Q: How does a binder grip a surface where acidic side chains surround a small hydrophobic patch? That is the problem posed by this site on diphthamide biosynthesis protein 3 from Piroplasmida.

The target sequence is: MSTTLTNTESRLDYSTEIINEVGLAGFNDQLVYEIVKLSDCEYDSETETFYYLCPCGDIFELFLEDLLKGNNVAECPSCSLRIKIDLKPGDLDEYVQMRN

The starting nanobody is: QWQLVESGGGLVQAGGSLRLSCTASGFTSKILFMGWYRQTAGNEREWVAWIDTKGRTNYADSVKGRFTISRDNAKNTVYLQMNSLKPEDTAVYYCAAIAYDREERYIPEYWGQGTPVTVSS

Predicted complex (target, then binder):
């Protein structure tokens, strides 16, 4: 545990130079705390929802339906950290097949 | 009906160690997370640690490096190894679980009755 991820309160430095670089260089990657494999999430088939722990003690939630629409970012309800699910083609297929 | 049963609390001198355990039974849904909170008199419960079914863990800053959470999925049991205990760790420790409920919001937390830990100086 060499990285203390719970210490980061500021999400963006709003200085003019930093804001400009964020606008130019892959905006989504600079705004997320972690890129997460789908296989590392807990999945509940009743709600079709993926769960992942936040360093603050709360939990990220991502609905399968949102992932199918391409919405692969979740925000923690308590501390506003964000994660992005690293989806590869076919990753969602097994979960769609679980549907009855 | 569901149960969370804690054990392992007690009195220990500062610098000492305790191992808490909590066994879950009677849950009809998969327990996604198991963990621990603690509470001192007159204060709100404070989160201590969570563990998921894959062994991923998170800790409150106040216990990092001293406490270790682990889980035995076959026994539905979670453990909290508490090392280098300080008087400030004195609290009632509550087992907690997160499991889905079809009729409620899908992040209900379930709580045990608590096990007291006293760390004397």
């Amino acid at each position: 545990m060499s990285t203390t991820l719970t210490n980061t309160e500021s999400r963006l430095d709003y200085s003019t130079e930093i804001i400009n670089e964020v606008g130019l260089a892959g905006f989504n990657d600079q705004l997320v705390y972690e890129i997460v494999k789908l296989s590392d999430c807990e999945y509940d088939s009743e709600t079709e929802t993926f769960y992942y722990l936040c360093p603050c003690g709360d939990i990220f939630e991502l609905f399968l339906e949102d992932l199918l629409k391409g919405n692969n970012v979740a925000e923690c309800p308590s501390c506003s950290l964000r994660i992005k699910i690293d989806l590869k083609p076919g990753d969602l297929d097994e979960y769609v097949q679980m549907r009855n | 009906q569901w149960q969370l049963v804690e054990s392992g609390g007690g009195l220990v001198q500062a610098g000492g160690s305790l191992r808490l355990s909590c066994t879950a039974s009677g849950f009809t849904s998969k327990i996604l997370f198991m963990g621990w909170y603690r509470q001192t008199a007159g204060n709100e419960r404070e989160w201590v640690a969570w563990i998921d079914t894959k062994g991923r863990t998170n800790y409150a800053d106040s216990v990092k490096g001293r406490f270790t959470i682990s889980r035995d999925n076959a026994k539905n049991t979670v453990y909290l190894q508490m090392n280098s205990l300080k008087p400030e760790d004195t609290a009632v420790y509550y087992c907690a679980a997160i499991a889905y409920d079809r009729e409620e919001r899908y992040i209900p937390e379930y709580w045990g009755q608590g096990t007291p830990v006293t760390v004397s100086s």

A: It has to cover the patch while giving the carboxylates polar partners or access to water. All effects on binding described here come from computed structures, not from laboratory measurement. Numbering is sequential along each chain, with no antibody scheme.

Q: What does D52I do? The binder's Asp52, in CDR2, lies against the target's Glu42 despite their like charges.

A: The mutant ranks far worse than the start and has no reliable predicted pose. Removing an apparent repulsion is not enough here. Perhaps aspartate helps shape the loop, or branched isoleucine does not fit.

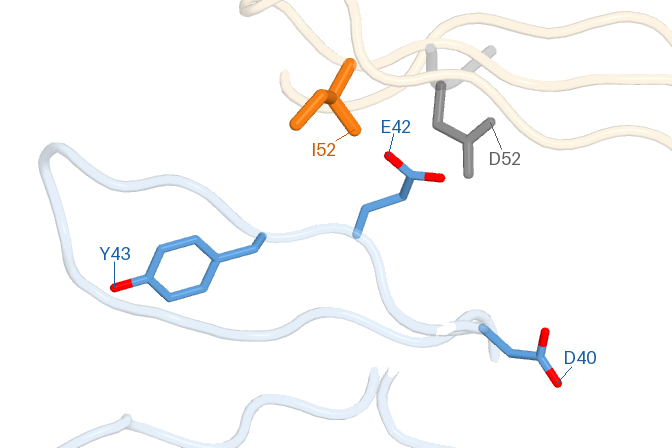
D52I near target Asp40, Glu42 and Tyr43, with the old side chain gray, the new one orange and target residues blue. Each close-up shows one of several predicted models, with close polar atoms joined by dashes; the text counts only contacts that most of the models share.

Q: And K30W? Lys30 in CDR1 forms a salt bridge with target Glu42.

A: Predicted binding is greatly reduced, and the binder's placement becomes uncertain. A bulky, neutral indole probably cannot stand in for a positive charge beside this carboxylate.

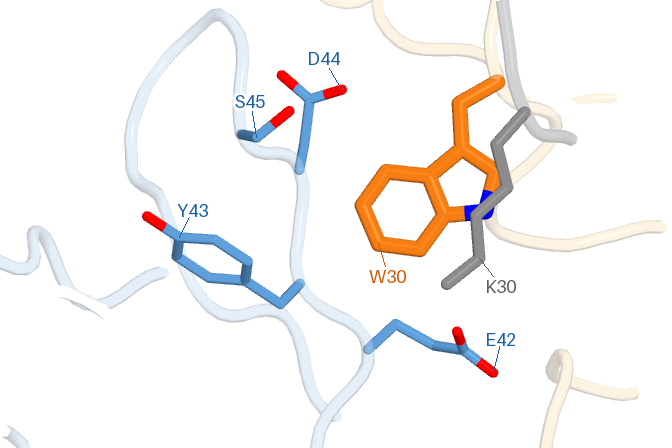
K30W laid onto the earlier pose, with target Glu42, Tyr43, Asp44 and Ser45.

Q: Phe33 in CDR1 rests against target Glu42, Tyr51, Leu53 and Ile59. How does F33V fare?

A: It is computed to be strongly unfavorable, with no dependable pose. Valine is hydrophobic too, but likely too short to span the patch that the ring covers.

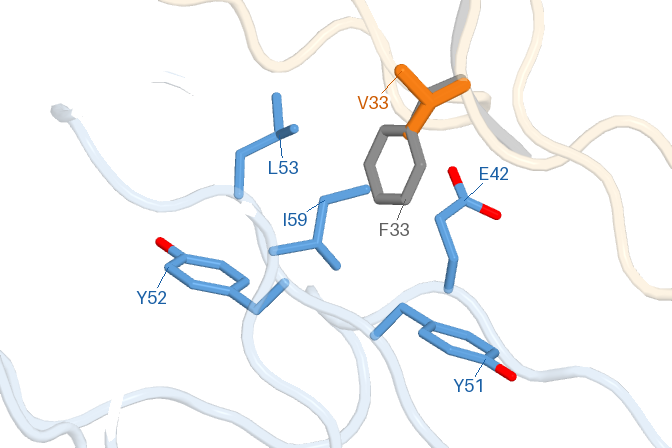
F33V laid onto the earlier pose, with target Glu42, Tyr51, Tyr52, Leu53 and Ile59.

Q: What about I107T? Ile107 in CDR3 has no consistent contact with the target.

A: The modelled interface improves greatly, and this mutant becomes the current lead. Thr107 hydrogen-bonds to target Asp44 and Tyr51 and lies against that tyrosine, while binder Tyr100 loses contact with Asp44. The small hydroxyl side chain appears to suit the polar rim of the patch, where isoleucine has no such bond to offer.

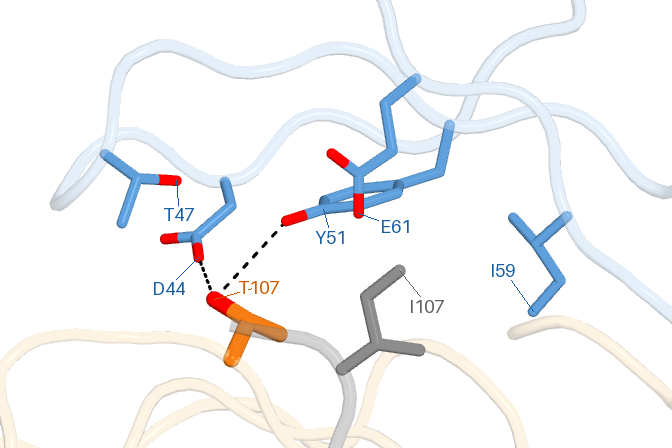
I107T with target Asp44, Thr47, Tyr51, Ile59 and Glu61.

Q: Suppose T53N, R56V and Y100K are added together. Binder Thr53 hydrogen-bonds to target Glu42, Arg56 pairs with target Asp40, and Tyr100 leans on target Glu46 and Thr47.

A: The combination ranks far worse than the current lead, and no trustworthy pose emerges. Losing the arginine's salt bridge or the tyrosine's ring could matter, but this mutant cannot separate the edits.

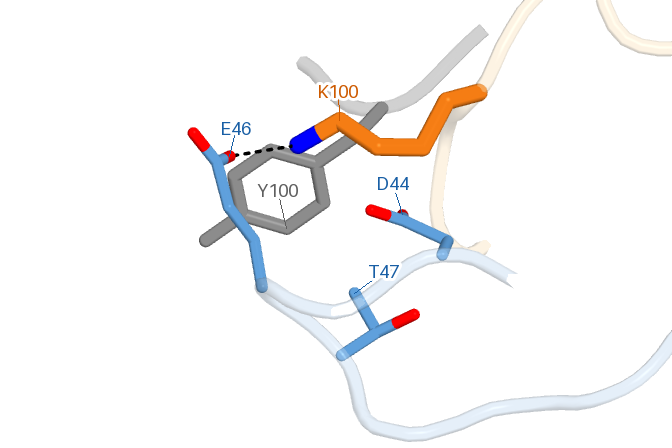
Y100K with target Asp44, Glu46 and Thr47.

Q: E109K reverses a CDR3 charge that has no regular partner on the target. What happens?

A: Predicted binding is reduced. Lys109 gains a salt bridge to target Asp58, and binder Tyr37 gains a hydrogen bond to the backbone of target Gly57, so the contacts do not explain the decline.

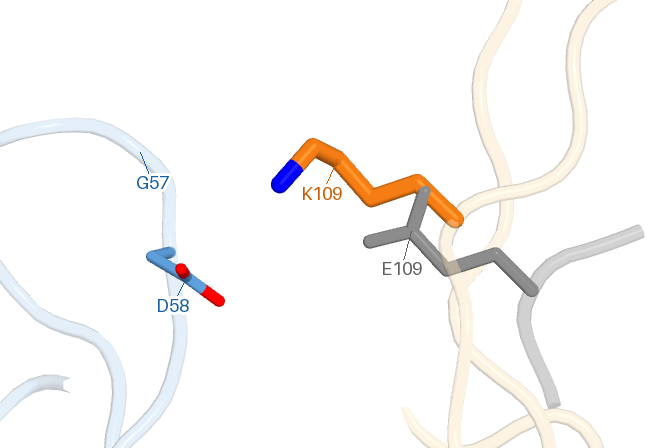
E109K with target Gly57 and Asp58.

Q: How about F33I, replacing the binder ring that covers target Glu42, Tyr51, Leu53 and Ile59?

A: The modelled interface deteriorates sharply. Ile33 reaches only Leu53 and Ile59. Binder Lys30 loses its salt bridge and Thr107 its packing against target Tyr51, while Tyr100 trades target Thr47 for Asp44 and binder Arg105 meets target Glu61. As with valine, a branched aliphatic group seems unable to cover the whole patch.

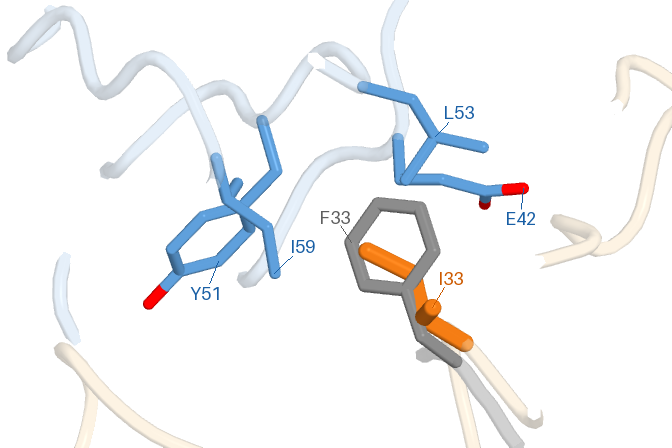
F33I with target Glu42, Tyr51, Leu53 and Ile59.

Q: Tyr106 in CDR3 makes no lasting target contact. What does Y106E do?

A: Predicted binding is essentially unchanged, and the current lead stays. Glu106 also finds no partner, which probably explains why an extra acid is tolerated.

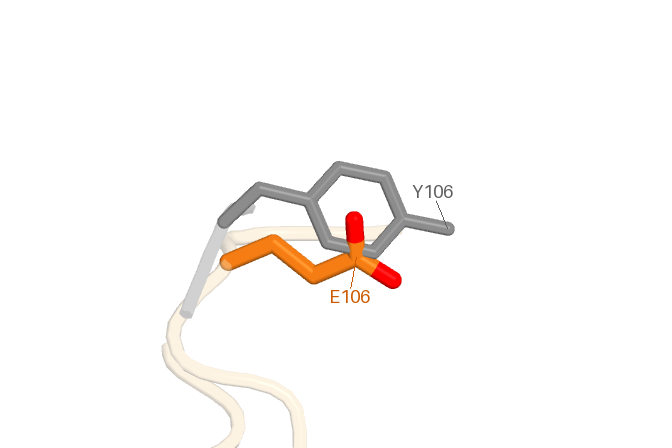
Y106E, with no target residue near enough to draw.

Q: And K54M? In the current lead, Lys54 of CDR2 hydrogen-bonds to the backbone of target Cys41.

A: This ranks far worse, leaving the pose unresolved. Methionine has similar reach but no ammonium group, so it presumably gives up both that bond and the attraction to nearby acids.

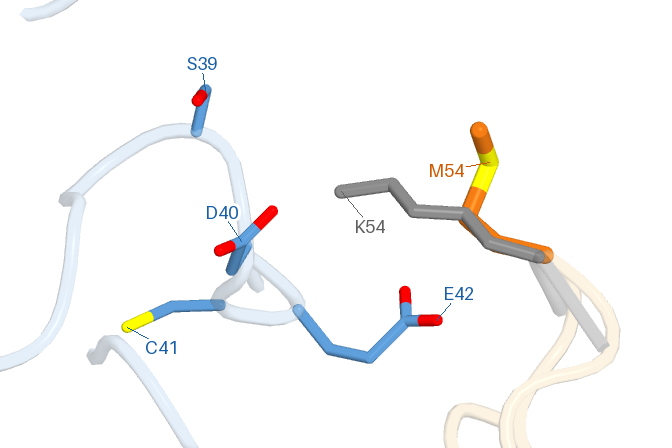
K54M laid onto the earlier pose, with target Ser39, Asp40, Cys41 and Glu42.

Q: What of L32F, I98L and T107R together? Binder Leu32 touches target Tyr51, Ile98 touches target Ile59, and Thr107 bonds to target Asp44 and Tyr51.

A: The set is computed to be strongly unfavorable. Phe32 spreads across target Glu42, Tyr43, Asp44 and Tyr51, and Leu98 stays on Ile59. Arg107 turns to the backbone of Ile59 and forms salt bridges with target Asp58 and Glu61. Lost threonine bonds or crowding by larger side chains may outweigh these gains, though no edit is isolated.

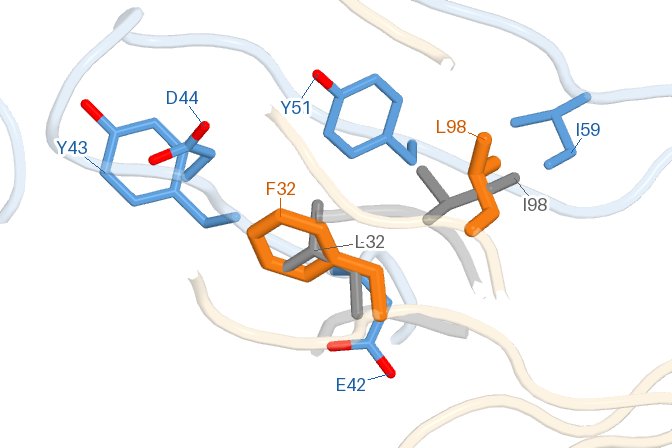
L32F and I98L with target Glu42, Tyr43, Asp44, Tyr51 and Ile59.

Q: Consider R56K, N58G and Y100F. Binder Arg56 pairs with target Asp40, Asn58 touches target Leu53 and bonds to the Cys54 backbone, and Tyr100 meets target Glu46 and Thr47.

A: Predicted binding is greatly reduced. Lys56 moves to target Tyr52, Gly58 only grazes Leu53, and Phe100 shifts to target Asp44 and Tyr51. Glycine may cost packing and loop rigidity, but any of the edits could contribute.

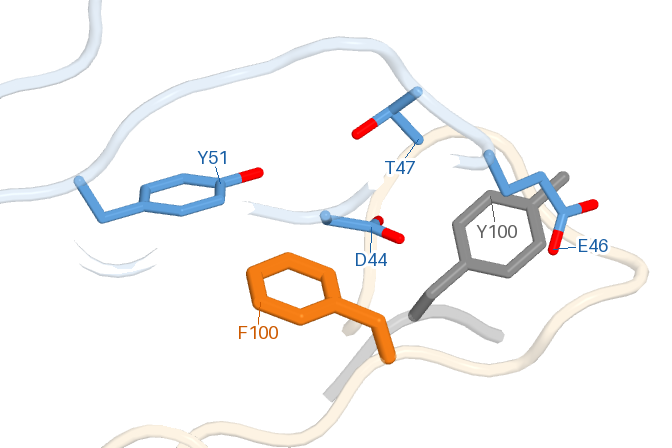
Y100F with target Asp44, Glu46, Thr47 and Tyr51.

Q: How do K30P, D101N and T107I fare? Binder Lys30 pairs with target Glu42, Asp101 has no stable contact, and Thr107 bonds to target Asp44 and Tyr51.

A: The modelled interface deteriorates greatly, and the pose shifts. Binder Asn101 touches target Glu46 and makes a backbone hydrogen bond to Asp44, but neither Pro30 nor Ile107 holds on to the target. Undoing the earlier threonine gain and removing the lysine plausibly both count.

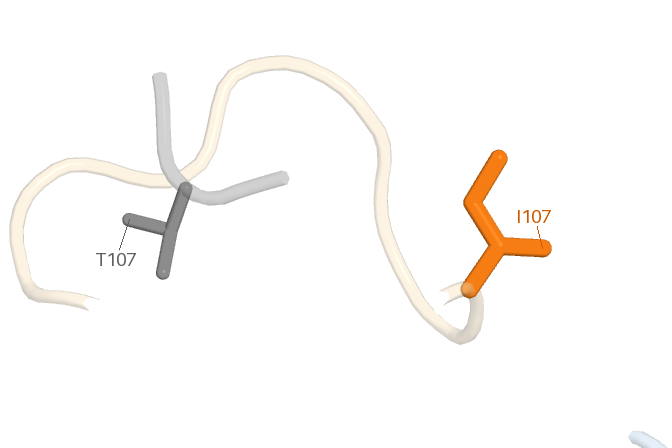
T107I, with the old binder laid onto the new pose and no target residue near enough to draw.

Q: What about F33L, I98F and Y100R? Binder Phe33 covers the hydrophobic patch, Ile98 adjoins target Ile59, and Tyr100 rests on target Glu46 and Thr47.

A: That mutant ranks far worse and cannot be placed with confidence. This fits the other losses of Phe33, although the accompanying edits may add their own costs.

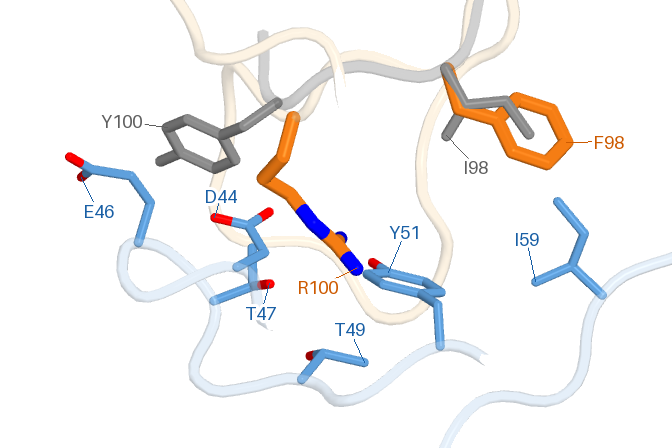
Y100R and I98F laid onto the earlier pose, with target Asp44, Glu46, Thr47, Thr49, Tyr51 and Ile59.

Q: And F33K, R56M and Y100I? These replace the same binder rings, along with the arginine paired to target Asp40.

A: They are computed to be highly unfavorable, with no settled pose. A charge over target Leu53 and Ile59 would probably be costly to bury, but its share of the result is unknown.

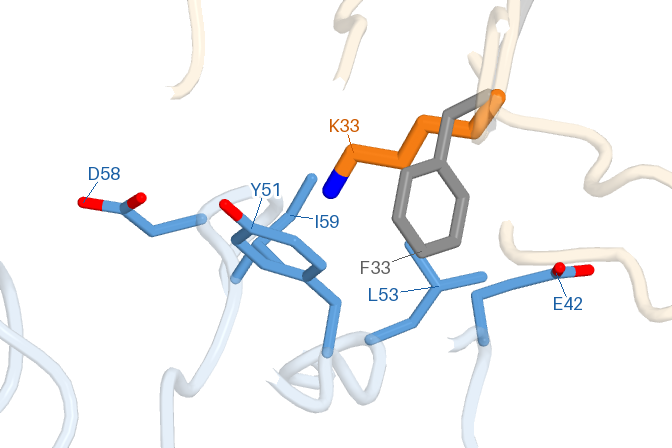
F33K laid onto the earlier pose, with target Glu42, Tyr51, Leu53, Asp58 and Ile59.

Q: What happens with N58A, Y106E and E109K? Binder Asn58 contacts target Leu53 and the Cys54 backbone, while Tyr106 and Glu109 have no regular target partners.

A: Predicted binding is improved, and all three edits enter the current lead. Ala58 keeps the Leu53 contact without the hydrogen bond, and neither Glu106 nor Lys109 engages the target steadily. Binder Ser29 gains a hydrogen bond to target Glu46, while Thr107 stops packing against target Tyr51. Since Y106E alone is neutral and E109K alone unfavorable, the gain may come from alanine or from the combination.

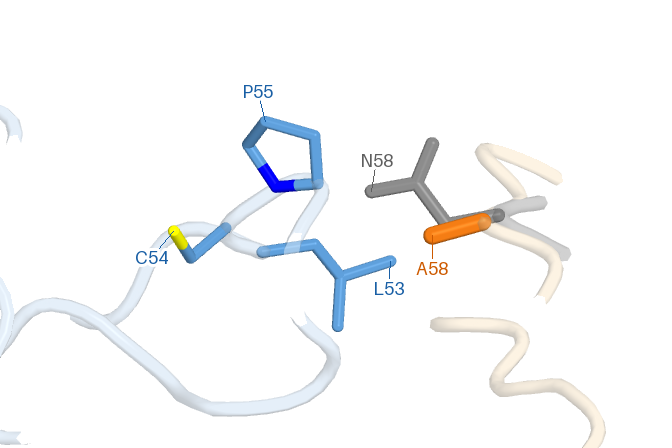
N58A with target Leu53, Cys54 and Pro55.

Q: Arg102 in CDR3 lies against target Glu46 and forms a salt bridge with it. What does R102K do?

A: It ranks about the same and is not carried forward. Lys102 keeps the salt bridge without the packing, suggesting that charge is the main contribution here.

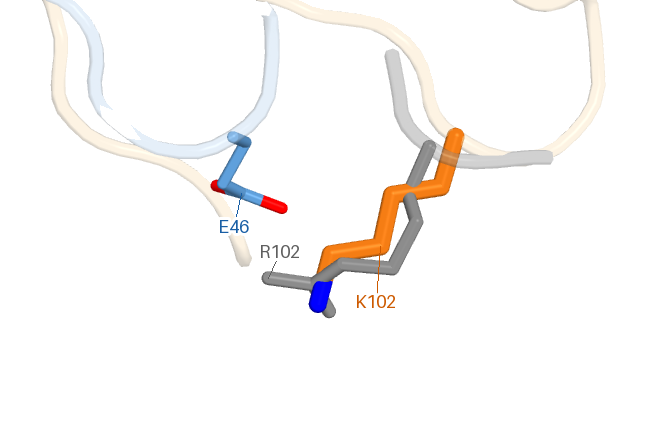
R102K with target Glu46.

Q: And T53N alone? Binder Thr53 touches target Glu42 and hydrogen-bonds to it through both backbone and side chain.

A: Predicted binding is effectively unchanged, so threonine stays. Asn53 makes the same contacts, apparently because its amide can donate a hydrogen bond as the hydroxyl does. This hints that R56V or Y100K drives the earlier decline, though the background differs.

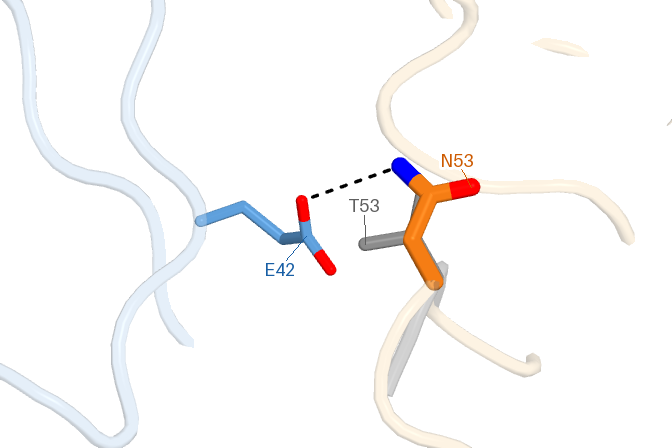
T53N with target Glu42.

Q: Which design ranks best overall?

A: The one carrying N58A, Y106E, I107T and E109K. It ranks far better than the start, and its interface is predicted with confidence.

Its sequence is: QWQLVESGGGLVQAGGSLRLSCTASGFTSKILFMGWYRQTAGNEREWVAWIDTKGRTAYADSVKGRFTISRDNAKNTVYLQMNSLKPEDTAVYYCAAIAYDREERETPKYWGQGTPVTVSS

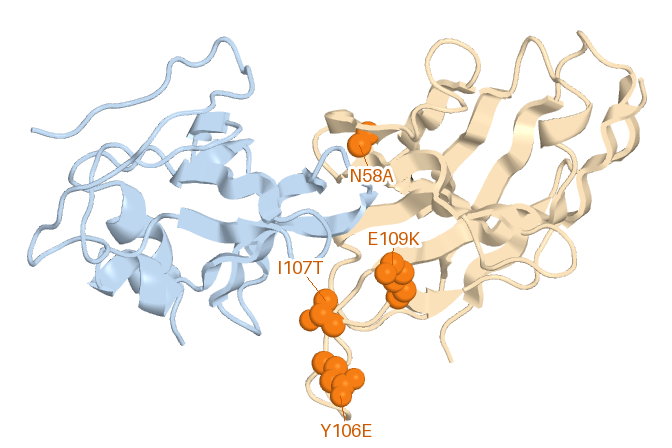
The whole final complex, with the target pale blue, the binder pale orange and side chains that differ from the start as orange spheres.

Q: So what does this target want from a binder?

A: The predictions favor an aromatic center. Binder Phe33 spans target Tyr51, Leu53 and Ile59, flanked by Leu32 and by Trp47 and Trp50, neither of which is varied.

Around that center, they favor positive charges and hydrogen-bond donors facing the acids: binder Lys30, Lys54 and threonine or asparagine at 53 near target Glu42, and arginine or lysine at 102 for target Glu46. Binder Arg56 and Tyr100 also line the rim, though neither is tested alone. Threonine is strongly preferred to isoleucine at binder position 107, even though it is not among the final design's steady contacts, and alanine suffices at 58 alongside its companion edits.

They argue against shrinking Phe33, against hydrophobic replacements for Lys30, Asp52 or Lys54, and against adding positive charge merely because the target is acidic, since mutants with new salt bridges can still rank worse.